# An antibody Fv against a CRM domain-containing protein

The starting design is an antibody Fv, made of heavy-chain and light-chain variable domains, set against a CRM domain-containing protein from Desulfurococcaceae.

Target sequence: MRKKERKVGEVLSEPARVRLGKNGINENVLNEIKRHLDEEKIIKVKVLKSLIKMGYEVNQVAEEVASALNAEIIDVRGHTFTLRSKPKRS

Starting design: VH: EVQLVESGGGLVQPGGSLRLSCAASGFTLSSYVMHWVRQAPGKGLEWVGAILASDGITNYADSVKGRFTISADTSKNTAYLQMNSLRAEDTAVYYCAREEKTGRVRYFDYWGQGTLVTVSS VL: DIQMTQSPSSLSASVGDRVTITCRASQVIFDYLAWYQQKPGKAPKLLIYAASSLQSGVPSRFSGSGSGTDFTLTISSLQPEDFATYYCQQSFLASFTFGQGTKVEIK

Predicted structure:
């Protein structure tokens, strides 16, 4: 039940935990992503086609979410991106 | 020369339906994302939903999801708001607005004059 | 939803006054903010987009500043035609919400 870091290869091979749809990025979705980052340190997020068709590009969504949550982007592929918690420093 | 003209507002009973129109001129509707924004009497602005007119892709505020449907007829250069299961809290002036984009920032550069919907017994 | 809180709800001012209106977002929205002016019985009119960019045709006495969560609309010298209600609006990643408005009244 302890926090357990998931391996990058595990996360990259699994379905996304969170989906970003045409409702955009709201406080609930960001909090959900943040909770996964706090608990497991890595999360895969899928950007649904409806959001992409509205003119939102996957790597830009990844950059804005990562910046809002102070997280590192470790993968962008297809319509998904994967974030990792940044290490705490001095 | 960009103009948006809403029509179709009126008095309707709770549970009823109404369809609003937003006729566009001076630009091609299919090149834009169009929005509906409403304002209850004496209150502020509330976003209702959007449509990418070329593809028919829509997005809705939670308060209207499942009851309202946005559509577009690009051959008539017109967007529509179908409102079903109307409630008293849906009473408002309904505006349509055109989305403009600079970089990734989106904003509403042209608005129609609005059409009043009153939901009352 | 991202909450947008404006301050004050209303204010009274005289022609020539400097007017400042603030808008606070419940989360970081970077510069994804616009300001609108609305006169009674009229549609809103865009003033500022991207937090600080002045829309074409809008007088230079209007300015916007801020980023992140705290934003300000300033009217450097209030004119008679500026008595209206002002709204901020966020557009972060397909989410759209307005502040509750600030009414600027003649003193």
């Amino acid at each position: 039940m302890r926090k357990k870091e998931r391996k990058v290869g595990e996360v990259l091979s699994e379905p996304a935990r969170v989906r970003l749809g045409k409702n955009g990025i709201n406080e609930n979705v960001l909090n959900e992503i943040k909770r996964h980052l706090d608990e497991e340190k890595i999360i895969k997020v899928k950007v649904l086609k409806s959001l992409i068709k509205m003119g939102y590009e996957v790597n830009q969504v990844a950059e804005e979410v990562a910046s809002a949550l102070n997280a590192e982007i470790i993968d962008v592929r297809g319509h998904t991106f994967t974030l990792r918690s940044k290490p705490k420093r001095s | 020369e960009v103009q948006l003209v809403e029509s179709g507002g009126g008095l309707v009973q709770p549970g009823g339906s109404l369809r609003l129109s937003c006729a566009a001129s001076g630009f091609t509707l299919s090149s834009y994302v169009m929005h509906w924004v409403r304002q209850a009497p004496g209150k502020g602005l509330e976003w209702v939903g959007a449509i990418l007119a070329s593809d028919g892709i829509t997005n809705y505020a939670d308060s209207v999801k499942g009851r309202f449907t946005i559509s577009a007829d690009t051959s008539k250069n017109t967007a529509y708001l179908q409102m079903n299961s109307l409630r008293a809290e849906d009473t408002a002036v309904y505006y349509c607005a055109r989305e403009e984009k600079t970089g990734r920032v989106r904003y509403f550069d042209y608005w129609g004059q609005g059409t009043l919907v009153t939901v009352s017994s | 939803d991202i909450q947008m809180t404006q301050s004050p709800s209303s204010l009274s001012a005289s022609v020539g006054d400097r007017v400042t209106i603030t808008c606070r977002a419940s989360q970081v929205i970077f510069d994804y903010l616009a300001w609108y002016q609305q006169k009674p019985g009229k549609a809103p009119k865009l003033l500022i987009y991207a937090a600080s960019s002045l829309q074409s045709g809008v007088p230079s006495r209007f300015s916007g500043s801020g980023s992140g969560t705290d934003f300000t609309l300033t009217i450097s010298s209030l004119q008679p035609e500026d008595f209206a209600t002002y709204y901020c609006q966020q557009s972060f990643l397909a989410s759209f919400t307005f502040g509750q408005g600030t009414k600027v009244e003649i003193k």

Numbering runs sequentially along each chain, not by an antibody scheme. Every structure and binding change here is computed by a model that scores predicted interfaces, and none is measured.

Heavy-chain Ile57 lies against the target's helical Ser50, Lys53 and Met54. Heavy-chain Arg106 hydrogen-bonds along target Met54, Gly55 and Tyr56, and Arg104 leans on Gln60 in the next helix. Light-chain Phe30, Tyr32, Phe92 and Leu93 follow that helix from target Glu64 to Ala68, with Leu93 also reaching target Ile25 and Ala94 meeting Tyr56.

## Trial 1: heavy-chain I57V and R104H

Q: What do heavy-chain I57V and R104H do together?

A: The pair is far inferior to the starting design by the score. Ile57 in CDR-H2 covers target Ser50, Lys53 and Met54, and Arg104 in CDR-H3 touches Gln60. Both replacements are shorter and may fall short of these partners, but the variant has no reliable pose, and neither substitution can be singled out.

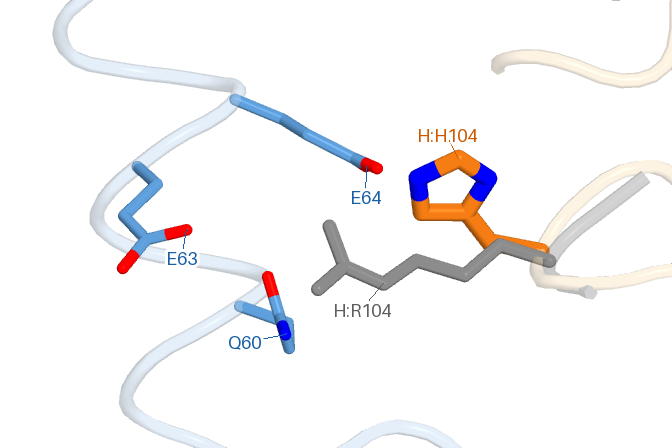
Heavy-chain R104H, laid onto the earlier pose, near target Gln60, Glu63 and Glu64, with the old side chain gray, the new one orange and target residues blue. In every panel, a dashed line is a polar contact in that particular model; only those that persist from model to model count as bonds in the text.

## Trial 2: heavy-chain R106Y

Q: How does heavy-chain R106Y fare?

A: By the score, it is far inferior. Arg106 in CDR-H3 hydrogen-bonds to target Tyr56 and the backbone of Met54 and Gly55. A rigid tyrosine probably cannot reproduce that arrangement, though the model settles on no trustworthy pose.

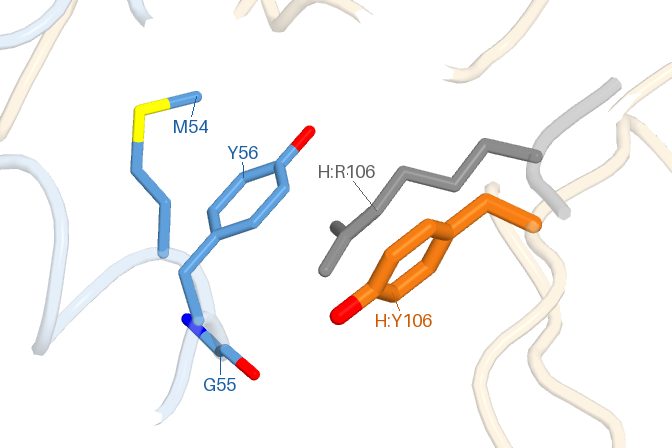
Heavy-chain R106Y with target Met54, Gly55 and Tyr56.

## Trial 3: heavy-chain R106F

Q: What happens with heavy-chain R106F?

A: The score rates it inferior to the starting design. Phenylalanine has no side-chain donor to take over arginine's hydrogen bonds. The pose is again uncertain, but a six-membered ring seems to suit this spot poorly.

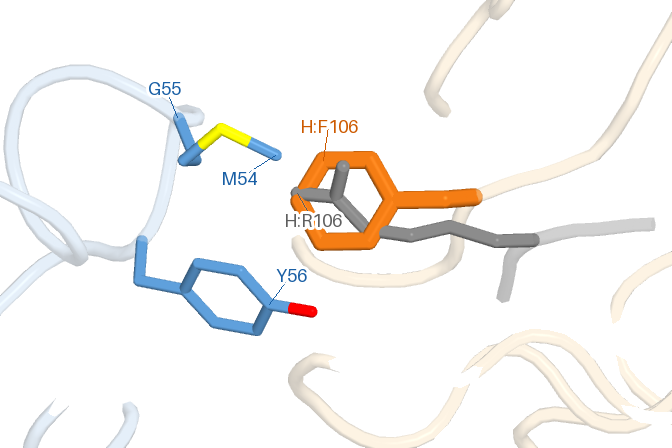
Heavy-chain R106F beside target Met54, Gly55 and Tyr56.

## Trial 4: light-chain Y32K

Q: What is the effect of light-chain Y32K?

A: It is superior by the score and becomes the best design so far. Tyr32 in CDR-L1 rests against target Glu64 and hydrogen-bonds to it. Lysine forms a salt bridge instead, and light-chain Phe30 gains contact with Glu64. Pairing a positive charge with this acidic helix residue likely explains the gain.

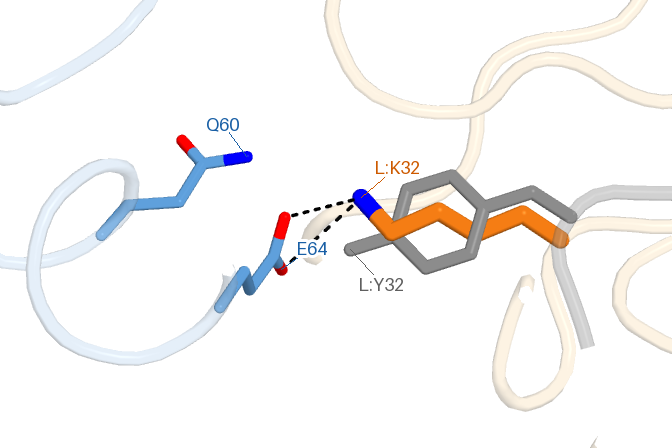
Light-chain Y32K with target Gln60 and Glu64.

## Trial 5: heavy-chain R106H and light-chain A94F

Q: How do heavy-chain R106H and light-chain A94F compare with the best design so far?

A: The score finds the pair superior, and both join Lys32. His106 gives up arginine's hydrogen bonds but lies against target Gly55 and Tyr56. In CDR-L3, Phe94 keeps alanine's backbone hydrogen bond and contact with Tyr56 while extending to Met54. Heavy-chain Asn59 loses its snug contact with target Asn23. Added nonpolar contact may outweigh these losses, but the credit belongs to the pair.

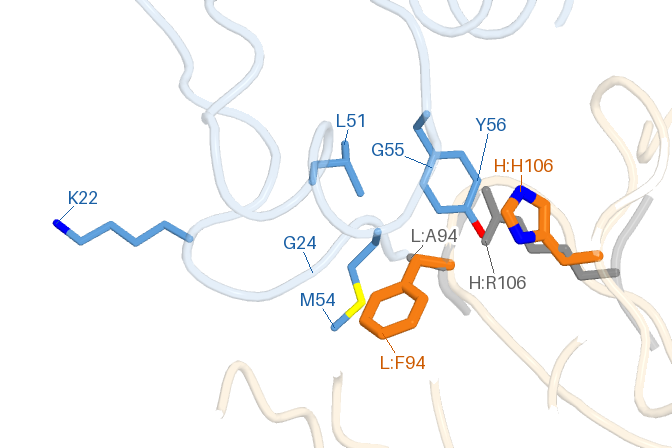
Light-chain A94F and heavy-chain R106H around target Lys22, Gly24, Leu51, Met54, Gly55 and Tyr56.

## Trial 6: heavy-chain L52V

Q: Where does heavy-chain L52V leave the design?

A: It is inferior by the score. Leu52 in CDR-H2 spans target Lys53 and Met54, whereas valine reaches only Met54. Heavy-chain Val33 also loses contact with Met54. Leucine's length appears useful for covering this end of the helix.

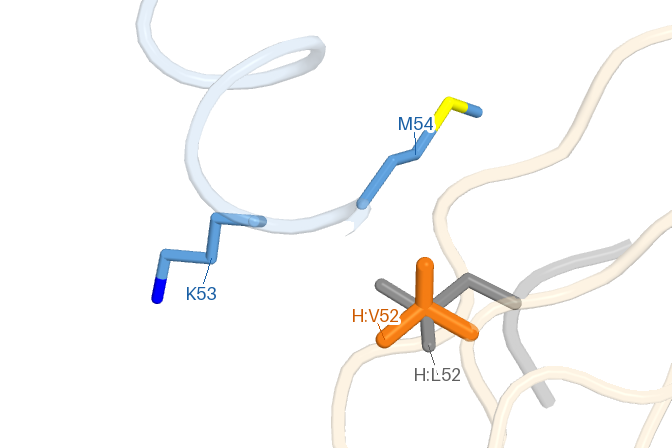
Heavy-chain L52V with target Lys53 and Met54.

## Trial 7: light-chain F30G and S91K

Q: What follows from light-chain F30G and S91K?

A: This variant scores as far inferior. Phe30 in CDR-L1 covers target Glu64 and Ser67, while glycine makes no lasting contact. Lys91 in CDR-L3 presses against Tyr56, which serine only grazes.

The pose shifts. Light-chain Leu93 gains contacts with target Glu64 and Val65, but heavy-chain His106 leaves Gly55 and Tyr56, and light-chain Phe94 leaves Met54. The missing ring, crowding by lysine, or both could be responsible.

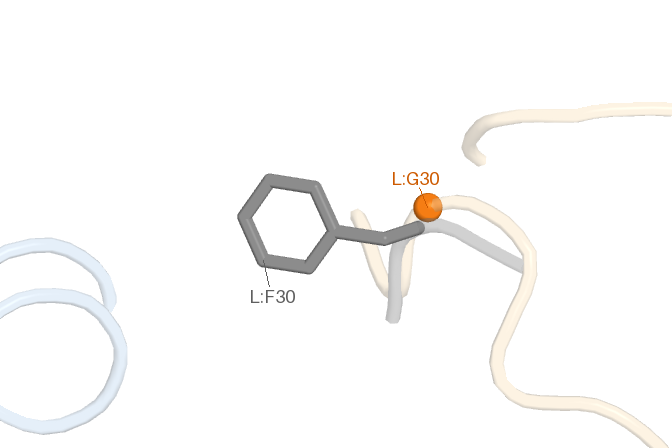
Light-chain F30G, with the old binder laid onto the new pose and no target residue close enough to draw.

## Trial 8: heavy-chain E99Q

Q: What does heavy-chain E99Q do?

A: The result is far inferior by the score. Glu99 in CDR-H3 only brushes target Met54, and glutamine adds a hydrogen bond to its backbone. However, heavy-chain Ile57 loses Met54, and Lys101 loses its hydrogen bond to the backbone of target Gly55. The negative charge may help organize the loop, but the contacts do not fully explain so large a drop.

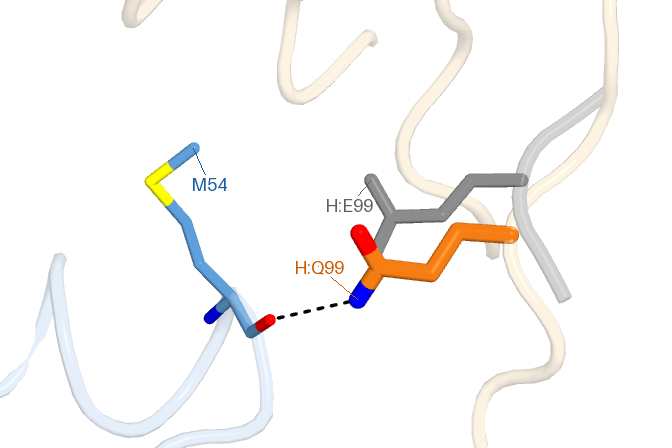
Heavy-chain E99Q with target Met54.

## Trial 9: light-chain L93I

Q: How does the score respond to light-chain L93I?

A: The two designs are about level, and leucine stays. Leu93 touches target Ile25, Val61 and Glu64. Isoleucine trades Glu64 for Leu51 and makes a backbone-to-backbone hydrogen bond with Ile25, which light-chain Phe92 also now contacts. This largely hydrophobic patch seems to accept either isomer.

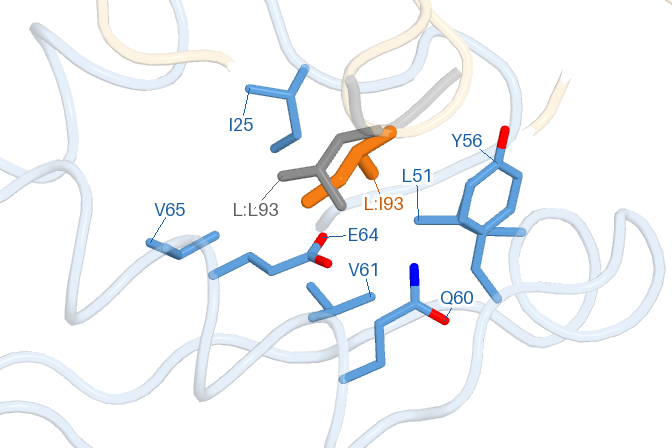
Light-chain L93I among target Ile25, Leu51, Tyr56, Gln60, Val61, Glu64 and Val65.

## Trial 10: heavy-chain R104Q

Q: What comes of heavy-chain R104Q?

A: The score places it as inferior. In the best design so far, Arg104 both touches target Gln60 and forms a salt bridge with Glu63. Neutral glutamine keeps only the Gln60 contact, suggesting that the charge pairing matters.

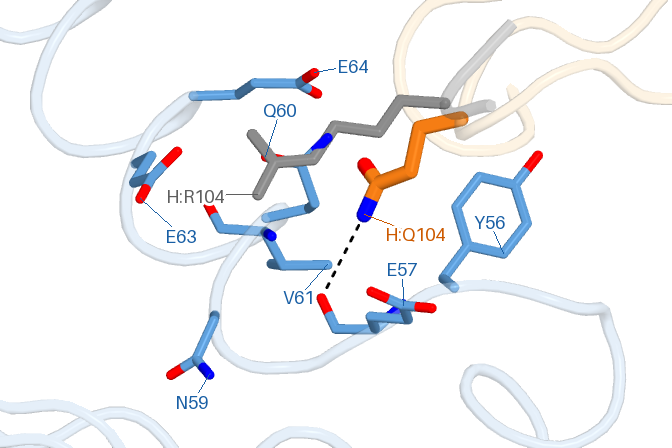
Heavy-chain R104Q near target Tyr56, Glu57, Asn59, Gln60, Val61, Glu63 and Glu64.

## Trial 11: light-chain L93W

Q: How does light-chain L93W perform?

A: Tryptophan is inferior to leucine by the score. It keeps target Ile25 but exchanges Val61 and Glu64 for Leu30 and Ala68. Heavy-chain Lys101 also loses its bond to the target's Gly55 backbone. The large ring probably cannot fit where leucine sits.

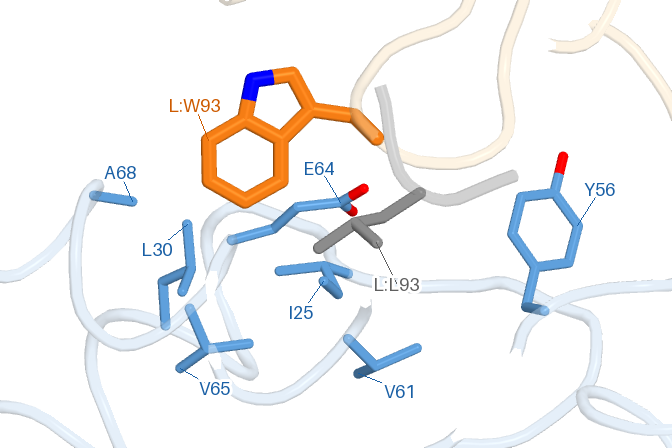
Light-chain L93W among target Ile25, Leu30, Tyr56, Val61, Glu64, Val65 and Ala68.

## Trial 12: heavy-chain N59T and R104T

Q: What do heavy-chain N59T and R104T produce?

A: They give an inferior design by the score. In CDR-H2, Asn59 skims target Asn23, and threonine skims Lys22 and Ile25 instead. Thr104 keeps Gln60 but loses the Glu63 salt bridge, while light-chain Phe94 gains target Leu51. The missing charge fits the R104Q result, although N59T may contribute.

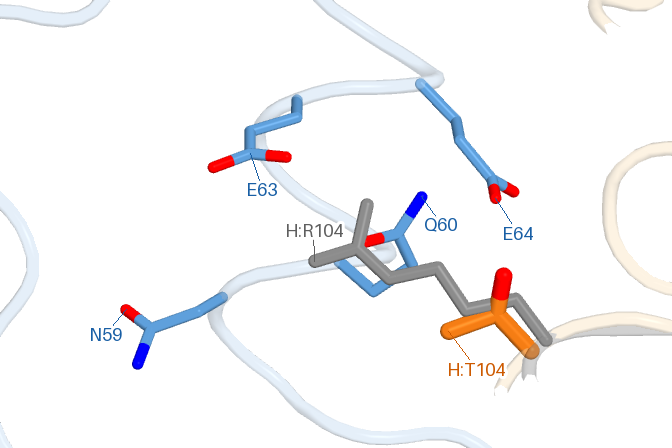
Heavy-chain R104T near target Asn59, Gln60, Glu63 and Glu64.

## Trial 13: light-chain S95T

Q: What changes with light-chain S95T?

A: It emerges superior by the score and is carried forward. Ser95 in CDR-L3 has only glancing contact with target Ile25, while threonine settles against Gly24 and Asn26. Its added methyl group plausibly improves the fit to this loop, even though light-chain Phe92 loosens from target Glu64.

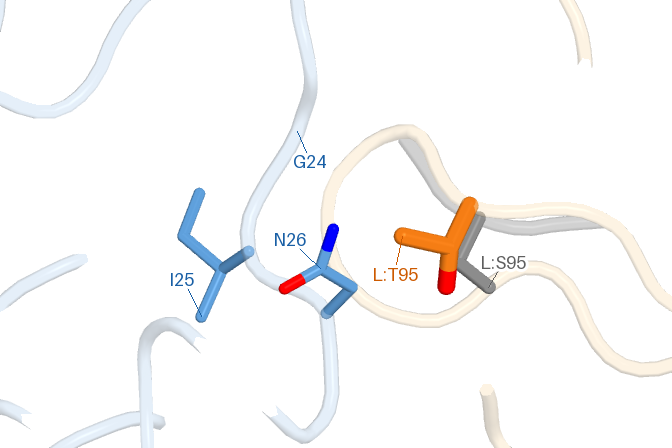
Light-chain S95T with target Gly24, Ile25 and Asn26.

## Trial 14: light-chain F30M and F96L

Q: How do light-chain F30M and F96L fare together?

A: By the score they are inferior to the best design so far. Met30 retains phenylalanine's contacts with target Glu64 and Ser67 and adds Glu63. Leu96 in CDR-L3 loses Phe96's faint contact with Tyr56.

The pose moves, giving light-chain Lys32 new contacts with target Gln60 and Glu64, and Phe92 one with Glu64. Meanwhile, heavy-chain Asn59 leaves target Lys22, and Arg104 loses its Glu63 salt bridge. These losses may outweigh the gains, but neither substitution is isolated.

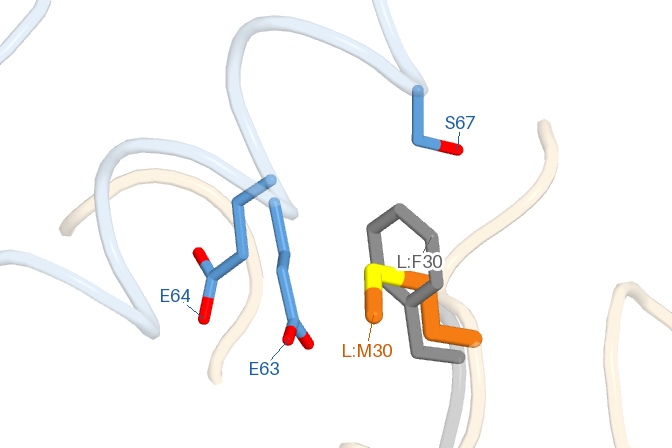
Light-chain F30M near target Glu63, Glu64 and Ser67, with the old binder laid onto the new pose.

## Trial 15: light-chain F92M and F96V

Q: What is the outcome of light-chain F92M and F96V?

A: The combination ranks as inferior by the score. Phe92 in CDR-L3 lightly touches target Ile25, Leu30, Glu64 and Ala68, while methionine settles on Glu64. Val96 has no stable target contact.

Light-chain Lys32 and Leu93 gain contacts with Glu64, and heavy-chain Arg104 pairs with target Glu57. Yet heavy-chain Asn59 loses target Lys22, and light-chain Leu93 loses a backbone bond to Ile25. Phe96 may support the hold on this loop, though it is never changed alone.

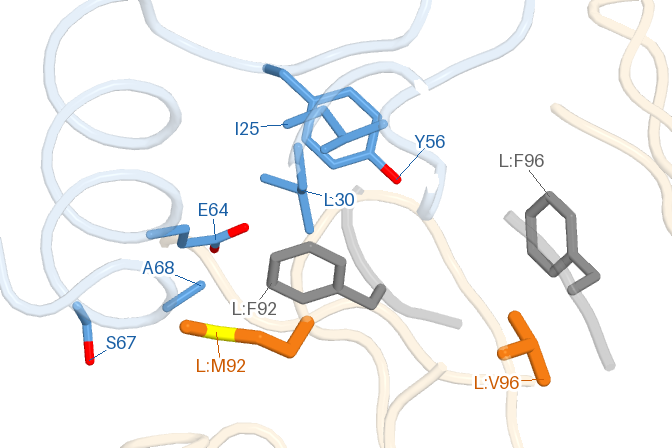
Light-chain F92M and F96V with target Ile25, Leu30, Tyr56, Glu64, Ser67 and Ala68.

## Trial 16: heavy-chain V33Y

Q: What does heavy-chain V33Y bring?

A: The score judges it far inferior. Val33 in CDR-H1 sits against target Met54. The much larger tyrosine may crowd that site, but no dependable pose is available to show this.

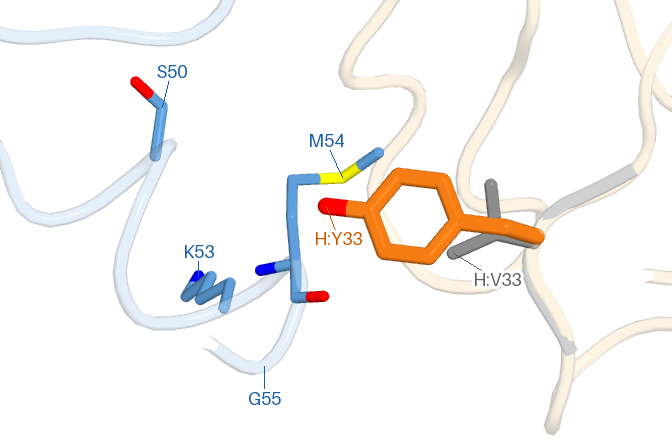
Heavy-chain V33Y, laid onto the earlier pose, near target Ser50, Lys53, Met54 and Gly55.

## Trial 17: heavy-chain H106R and light-chain F94A

Q: What happens when heavy-chain H106R and light-chain F94A restore the starting residues?

A: The reversal is inferior by the score. Arg106 regains its hydrogen bonds to target Met54, Gly55 and Tyr56, and light-chain Phe92 gains Ile25. Ala94 keeps Tyr56 but gives up phenylalanine's reach to Lys22, Gly24 and Met54. Heavy-chain Asp55 also loses a salt bridge with target Lys53. This agrees with trial 5, again without separating the two substitutions.

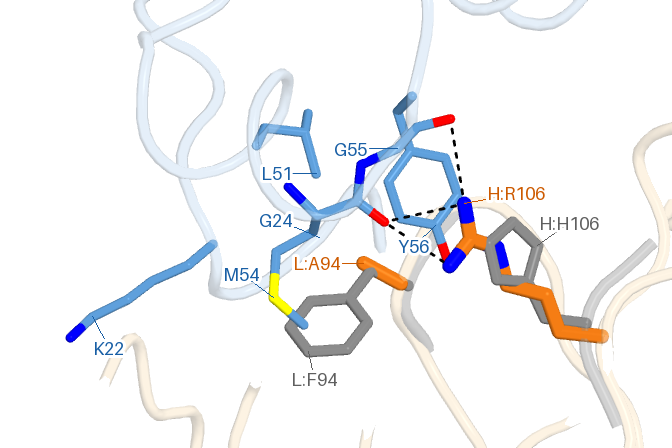
Light-chain F94A and heavy-chain H106R around target Lys22, Gly24, Leu51, Met54, Gly55 and Tyr56.

## Trial 18: heavy-chain L52G and light-chain L93R

Q: How do heavy-chain L52G and light-chain L93R compare?

A: Together they are far inferior by the score. Glycine removes the side chain covering target Lys53 and Met54. Arginine puts a charge where leucine meets Ile25, Tyr56, Val61 and Glu64. Either could be costly, and the pose is too uncertain to tell.

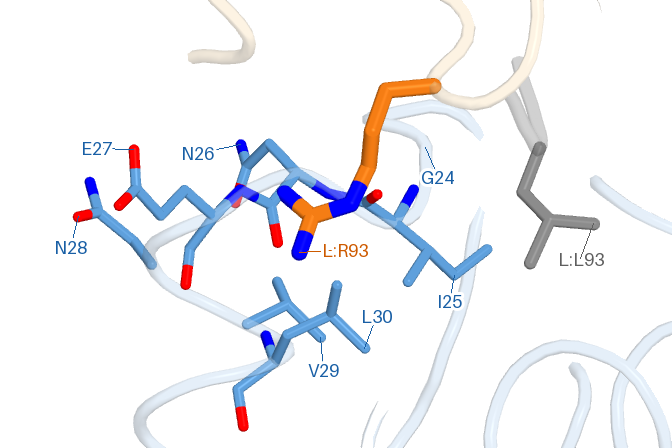
Light-chain L93R, laid onto the earlier pose, beside target Gly24 through Leu30.

## The design after the trials

The overall best comes from trial 13 and carries heavy-chain R106H with light-chain Y32K, A94F and S95T. It is far superior to the start by the score, with moderate confidence in its predicted interface.

Final design: VH: EVQLVESGGGLVQPGGSLRLSCAASGFTLSSYVMHWVRQAPGKGLEWVGAILASDGITNYADSVKGRFTISADTSKNTAYLQMNSLRAEDTAVYYCAREEKTGRVHYFDYWGQGTLVTVSS VL: DIQMTQSPSSLSASVGDRVTITCRASQVIFDKLAWYQQKPGKAPKLLIYAASSLQSGVPSRFSGSGSGTDFTLTISSLQPEDFATYYCQQSFLFTFTFGQGTKVEIK

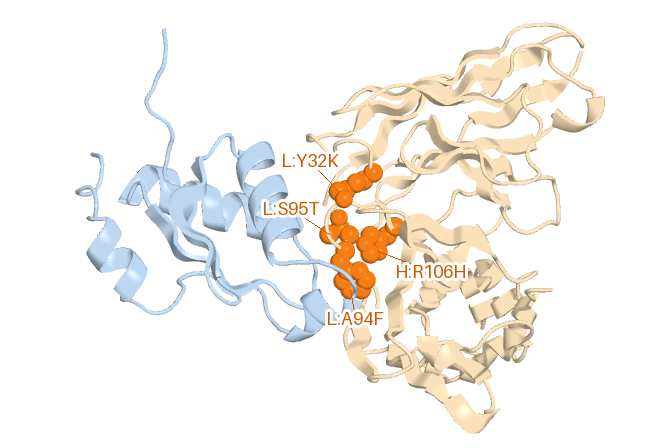
The whole final complex, with the target pale blue, the binder pale orange and side chains that differ from the start as orange spheres.

## What this target wants from a binder

The predictions favor close-fitting coverage of target Lys53 through Tyr56. Heavy-chain Val33, Leu52 and Ile57 supply aliphatic contact around Met54, while heavy-chain His106 and light-chain Phe94 work as a pair around Tyr56. Heavy-chain Asp55 pairs with Lys53, and Lys101 hydrogen-bonds to the Gly55 backbone.

On the acidic helix, they favor positive side chains: heavy-chain Arg104 for target Glu63 and light-chain Lys32 for Glu64, with Phe30 alongside. Near the target's Lys22 to Asn26 loop, they favor leucine or isoleucine at light-chain 93 and threonine at 95.

They disfavor bulky aromatics at heavy-chain 33 and light-chain 93, and tyrosine or phenylalanine at heavy-chain 106, at least with light-chain Ala94. Shortening heavy-chain Leu52 or neutralizing Glu99 or Arg104 is also disfavored. Light-chain Phe30, Phe92 and Phe96 seem worth keeping, though that evidence comes only from paired substitutions.